A nanobody against a Campylobacterales RelE/ParE toxin

This nanobody covers a mostly helical surface of a type II toxin-antitoxin system RelE/ParE family toxin from Campylobacterales, where charged and nonpolar side chains mingle beside a short strand. All structures and binding outcomes here are computed, not measured.

Target sequence: MFDVQTLNEQVDNQIKELPVSLRAKFLSNMELLAEFGNKLGEPYVSAFGDGLFELRAKGKEGIARGFFTFQKDKIVIIFHCFIKKSQKTPRNELQKARKILSQIKGGK

Starting nanobody: QVQLVESGGGLVQPGRSLRLSCAASGYILRLYDMAWYRQAPGKQRELVASIDVLDRTNYADSVKGRFTISRDNGKNTVYLQMNSLKPEDTAVYYCNVIYFNYWGQGTQVTVSS

Numbering is sequential along each chain, with no antibody scheme. Each step mutates the binder's parent sequence, meaning the best design so far.

Q: Is binding gained or reduced with I98P and F100Y? In CDR3, Ile98 has no steady contact, and Phe100 rests on target Ala24 and Ser28.

A: Reduced, the prediction says. Pro98 makes no steady contact, Tyr100 only grazes the helix, and binder Val2 replaces Tyr27 against target Glu31. The added hydroxyl may fit poorly, or proline may distort the loop.

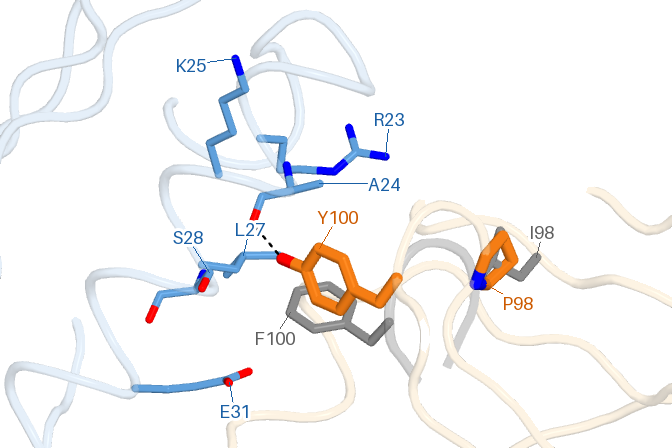
F100Y and I98P near target Ala24 and Ser28, with old side chains gray, new ones orange and target residues blue. Only one of the repeated predictions is pictured each time, with dashes for its possible hydrogen bonds; the text follows the consensus of the predictions, so the two can differ.

Q: Is it true that L54H and R56N would leave binding unaffected? Neither CDR2 residue touches the target steadily.

A: No, predicted binding rises. His54 settles against target Lys16, while Asn56 stays free. The new contact may help, as may shedding a positive charge. Both carry forward.

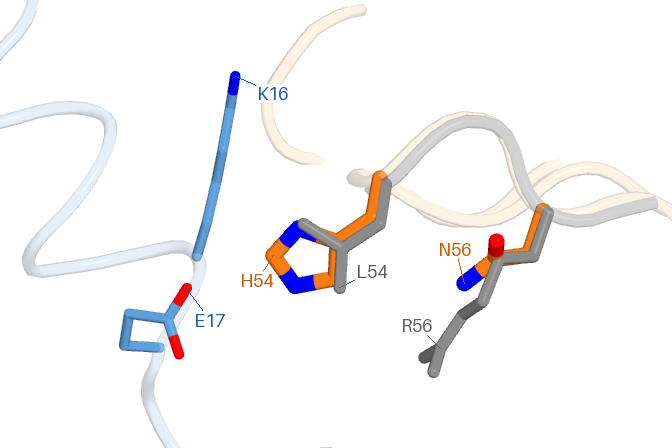
L54H and R56N beside target Lys16 and Glu17.

Q: Do I28M and F100H leave the binder better or worse off? Ile28, in CDR1, brushes target Val4 and Met30; Phe100 lies on target Ala24 and Ser28.

A: Better, as modelled. Met28 reaches target Gln5, while His100 adds target Leu27 and a hydrogen bond to Ser28. A flexible chain and a smaller, polar ring may each fit more closely. Both join the parent sequence.

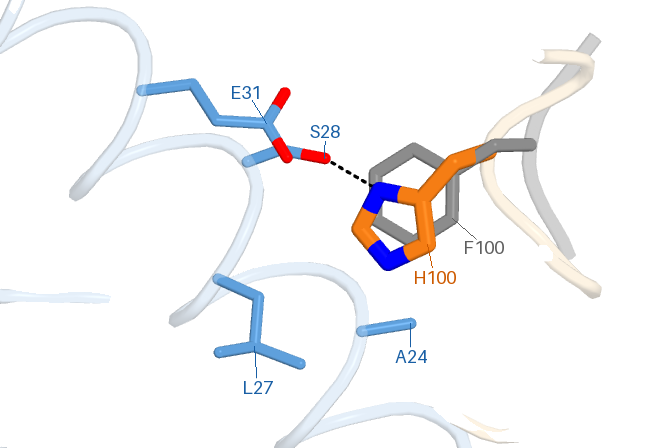
F100H with target Ala24, Leu27 and Ser28.

Q: How do Y27I and Y99R change binding? Tyr27 now only skims target Glu31, and Tyr99 covers target Val20 and Ala24.

A: They boost predicted binding, and both are kept. Ile27 still skims Glu31, and Arg99 covers the same pair while bringing its charge near the similarly positive target Arg23. These contacts do not explain the gain.

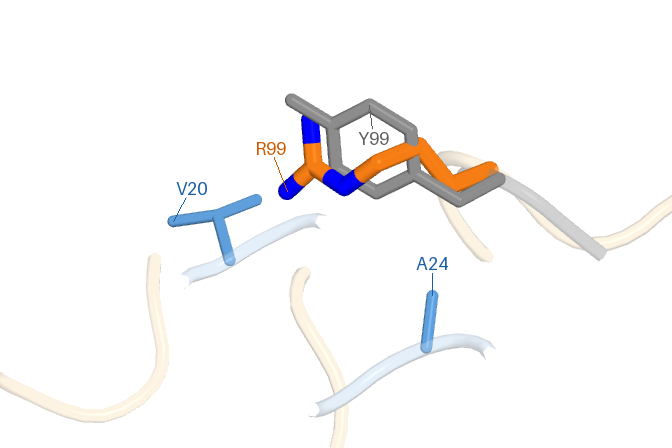
Y99R over target Val20 and Ala24.

Q: Is binding gained or reduced with M28S and R99Y? Met28 touches target Gln5; Arg99 lies on target Val20 and Ala24.

A: Reduced, by prediction, so the parent sequence stands. Tyr99 keeps both contacts, but binder Ser28 seems too short to reach Gln5. Either change could be responsible.

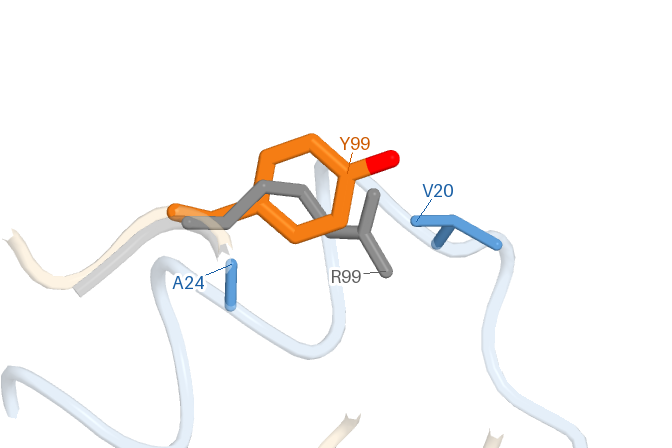
R99Y over target Val20 and Ala24.

Q: Would I27V and Y102L leave binding unaffected? Ile27 grazes target Glu31, which Tyr102 of CDR3 leans on and hydrogen bonds to.

A: No, computed binding drops. Binder Val27 and Val2 meet Glu31, but Leu102 loses touch, and binder Leu31 slips off target Ile15. Losing the tyrosine's hydrogen bond is a plausible cause.

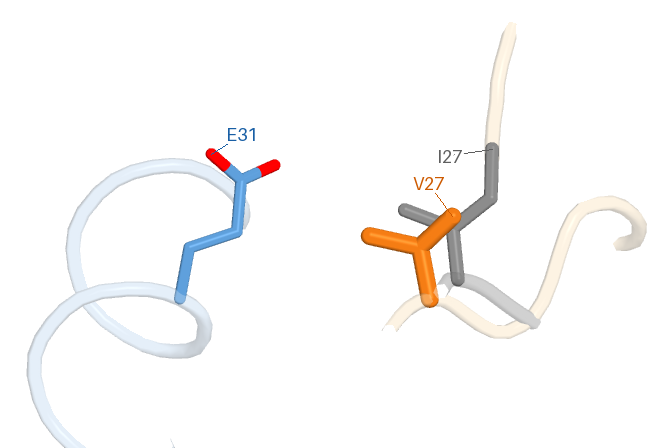
I27V beside target Glu31.

Q: Does the binder fare better or worse with L31F and D33N? In CDR1, Leu31 nestles among target Asp12, Ile15, Lys16 and Leu27, and Asp33 forms a salt bridge with target Arg23.

A: Far worse in the prediction, with no reliable placement of the binder. Phenylalanine may crowd the site, and neutral asparagine cannot form the salt bridge.

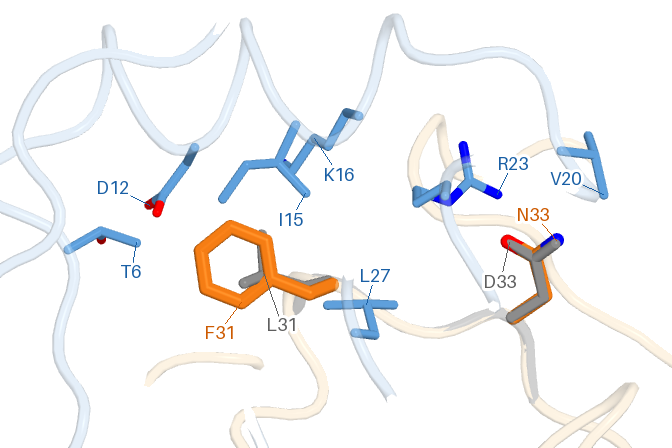
L31F and D33N laid onto the parent's pose, near target Ile15, Arg23 and Leu27.

Q: What do L31K and R99Y do to binding? Leu31 fills the site around target Ile15 and Leu27; Arg99 covers target Val20 and Ala24.

A: They erode predicted binding severely, leaving no trustworthy pose. R99Y appeared earlier in a milder loss, so suspicion falls on Lys31, which would put a charge against nonpolar side chains.

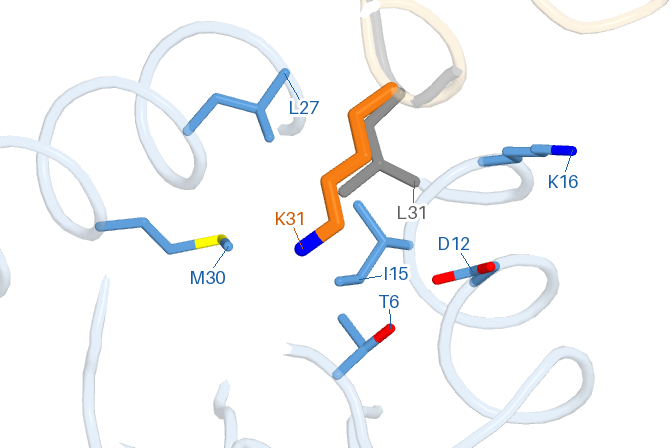
L31K laid onto the parent's pose, near target Ile15, Lys16 and Leu27.

Q: Is binding gained or reduced with V53W and R99V? Val53, in CDR2, touches target Lys16 and Arg23; Arg99 spans target Val20 and Ala24.

A: Greatly reduced, as computed. Trp53 keeps both neighbours, but Val99 only brushes Ala24. Despite new hydrogen bonds involving backbone atoms, binder Leu31 loses target Ile15. Tryptophan's bulk may shift the binder, and valine may lack reach.

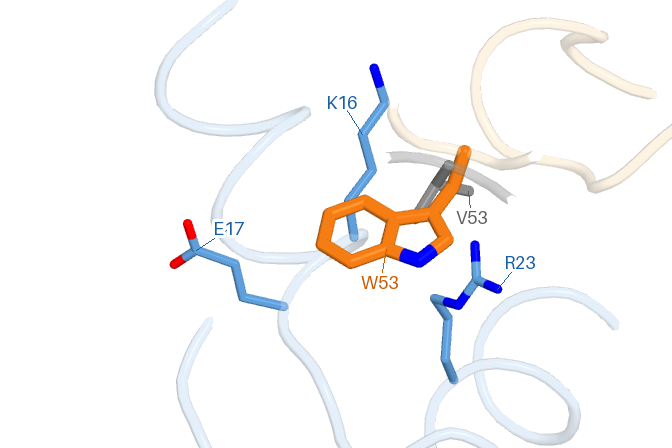
V53W against target Lys16 and Arg23.

Q: Is it true that L31Q and R99M would leave binding unaffected? Leu31 contacts target Asp12, Ile15, Lys16 and Leu27; Arg99 contacts target Val20 and Ala24.

A: No, predicted binding falls steeply. Gln31 hydrogen bonds to Asp12 but loses Lys16, Met99 trades Val20 for target Ser21, and binder Met28 leaves target Gln5. A hydrogen bond may be poor compensation for leucine's nonpolar fit.

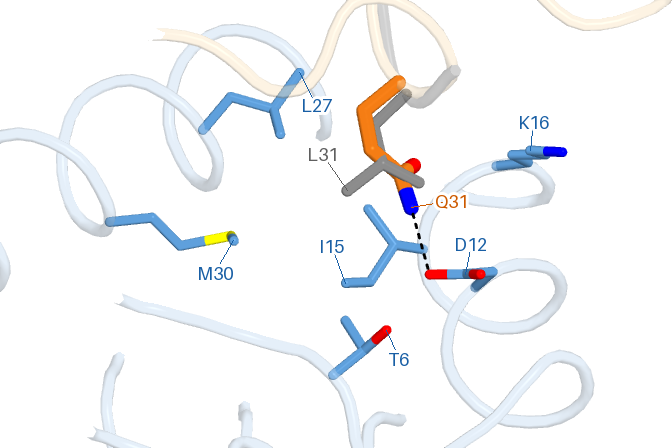
L31Q among target Asp12, Ile15 and Leu27.

Q: With L31K and Y102F, does the binder hold the target more or less tightly than the parent sequence does? Leu31 sits against target Ile15 and Leu27; Tyr102 hydrogen bonds to target Glu31.

A: Much less tightly, by prediction, and no convincing pose emerges. Phenylalanine lacks the bonding hydroxyl, but both Lys31 variants lose the pose, which points toward the lysine.

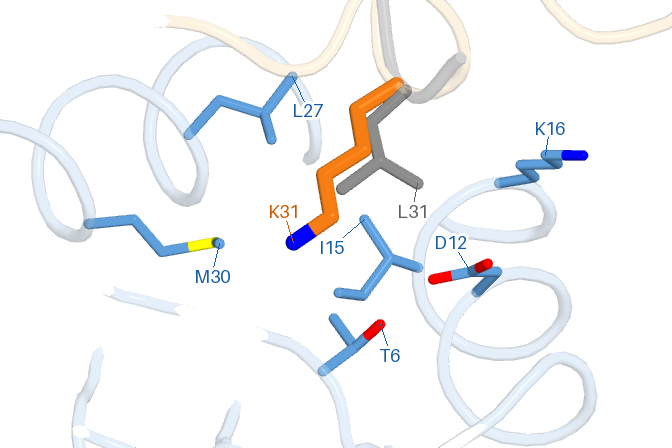
L31K laid onto the parent's pose, near target Asp12, Ile15 and Leu27.

Q: How do Y32R and H54Y change binding? Tyr32, in CDR1, rests on target Leu27 and hydrogen bonds to target Glu31; His54 touches target Lys16.

A: They erode modelled binding sharply. Arg32 keeps Leu27 and forms a salt bridge with Glu31, while Tyr54 adds a hydrogen bond to the Lys16 backbone. Binder His100 bonds to Glu31 but leaves target Ala24, and Met28 leaves target Gln5. The new bonds may come at the expense of overall fit.

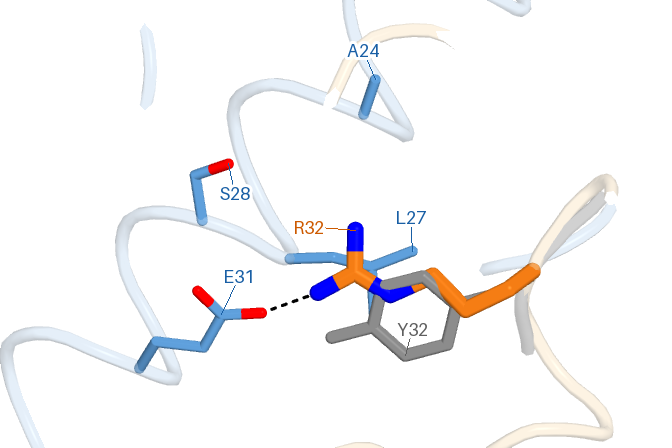
Y32R beside target Leu27 and Glu31.

Q: Is binding gained or reduced with L31V and H100F? Leu31 meets target Asp12, Ile15, Lys16 and Leu27; His100 now lies on target Ala24 and Leu27.

A: Heavily reduced, the prediction says. Val31 keeps only Ile15 and Leu27, and Phe100 swaps Leu27 for target Ser28. Valine is nonpolar but probably too short to fill the site.

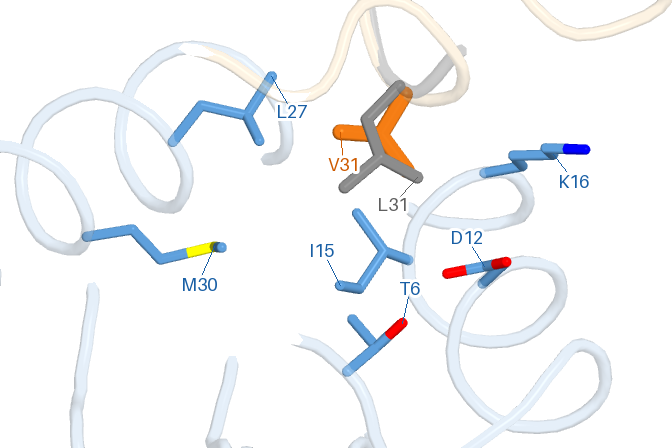
L31V near target Ile15 and Leu27.

Q: Would I27Y and M28L leave binding unaffected? Ile27 lightly touches target Glu31, and Met28 rests against target Gln5.

A: No, expected binding drops a long way. Tyr27 finds no steady partner, and Leu28 merely brushes target Val4. Branched leucine may lack methionine's reach, though that hardly explains so large a loss.

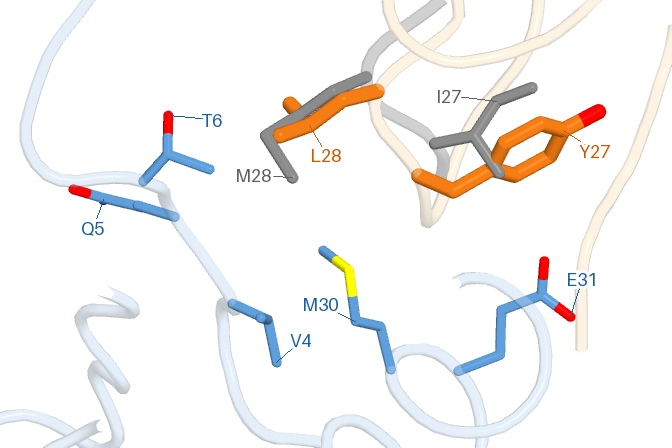
M28L and I27Y near target Val4, Gln5 and Glu31.

Q: Do R30W and V53E leave the binder better or worse off? Arg30, in CDR1, hydrogen bonds to target Thr6 and forms a salt bridge with target Asp12; Val53 touches target Lys16 and Arg23.

A: Far worse, as computed. Trp30 retains just a hydrogen bond to Asp12, while Glu53 gains a salt bridge with Arg23. That new pairing apparently cannot replace what arginine supplied, or carries its own cost.

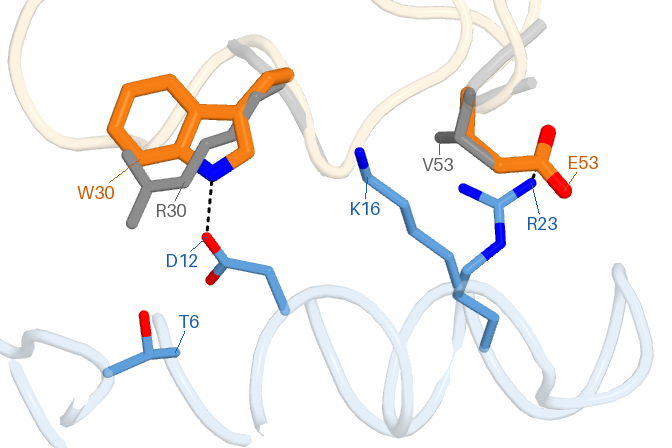
R30W and V53E with target Thr6, Asp12, Lys16 and Arg23.

Q: What do I27D and R30S do to binding? Ile27 grazes target Glu31; Arg30 holds target Thr6 and Asp12.

A: They erode predicted binding badly, and the binder takes a different pose, with Asp27 and Ser30 brushing target Gly106 and Gln103, respectively. Serine cannot keep the salt bridge, and aspartate may repel Glu31.

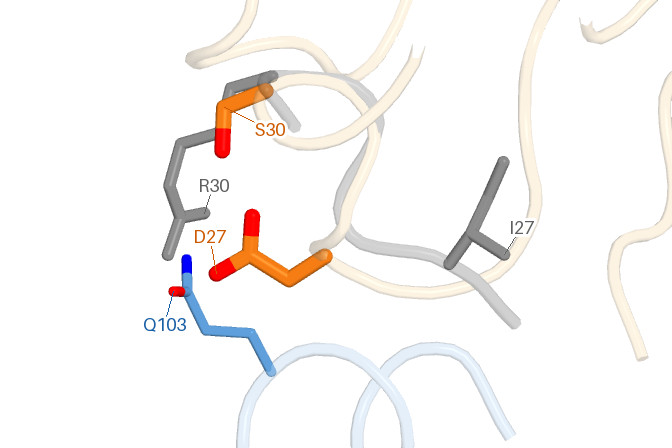
R30S and I27D near target Gln103, with the old binder laid onto the new pose.

Q: Is binding gained or reduced with H54R and H100M? His54 leans on target Lys16, and His100 on target Ala24 and Leu27.

A: Strongly reduced, by prediction. Arg54 only skims Lys16 and target Glu17, while Met100 exchanges Ala24 for target Ser28. Repulsion from Lys16 may contribute, as may losing the compact rings.

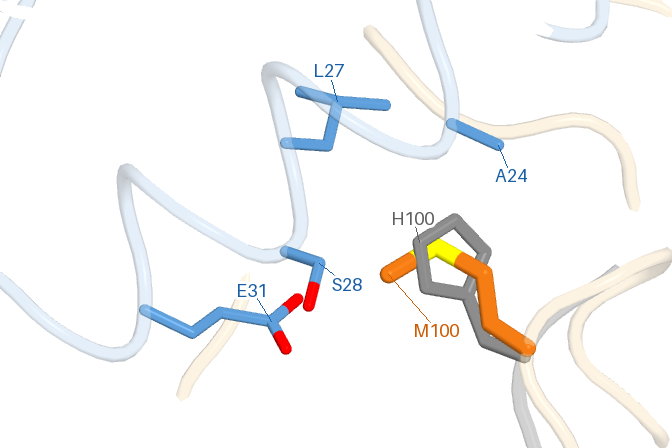
H100M with target Ala24, Leu27 and Ser28.

Q: Would H54Y and H100F leave binding unaffected? His54 contacts target Lys16; His100 contacts target Ala24 and Leu27.

A: No, modelled binding drops. Tyr54 hydrogen bonds to the Lys16 backbone, and Phe100 trades Leu27 for target Ser28. Each appeared in a steeper loss earlier, suggesting that their partners there, Y32R and L31V, did much of the damage.

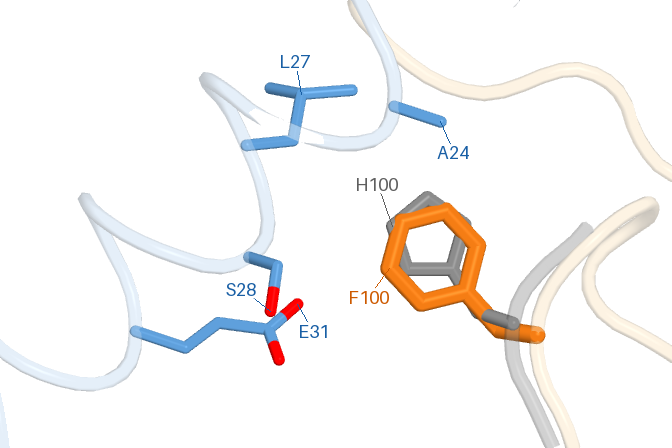
H100F with target Ala24, Leu27 and Ser28.

The best design is the parent sequence from step four, carrying Y27I, I28M, L54H, R56N, Y99R and F100H. It is predicted to bind far better than the start, with a confidently modelled interface.

Final sequence: QVQLVESGGGLVQPGRSLRLSCAASGIMLRLYDMAWYRQAPGKQRELVASIDVHDNTNYADSVKGRFTISRDNGKNTVYLQMNSLKPEDTAVYYCNVIRHNYWGQGTQVTVSS

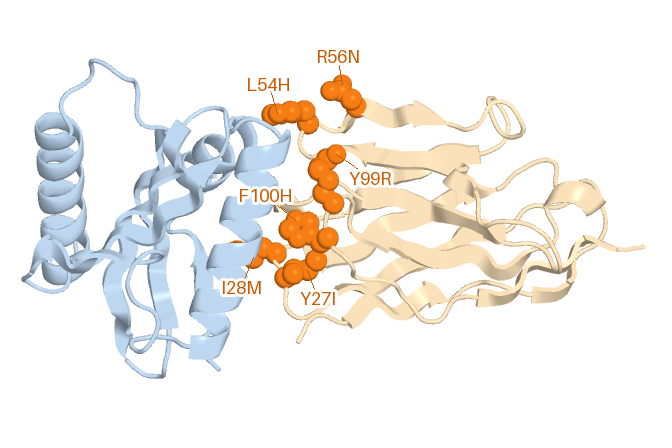
The final complex, with the target pale blue, the binder pale orange and side chains that differ from the start as orange spheres.

So what does this target want? Mutations came in pairs, so individual preferences are inferred. The predictions favor a CDR1 core of Leu31 against target Ile15 and Leu27, flanked by Arg30 pairing with target Asp12 and Asp33 with target Arg23. They also favor tyrosines at binder positions 32 and 102 to hydrogen bond with target Glu31.

Around that core, they prefer Met28 reaching target Gln5, a small Val53 and His54 beside target Lys16, a long Arg99 across target Val20 and Ala24, and His100 on target Ala24 and Leu27. They argue against larger, shorter or polar residues at binder position 31, against removing Arg30, and against trading close packing for an extra hydrogen bond or salt bridge.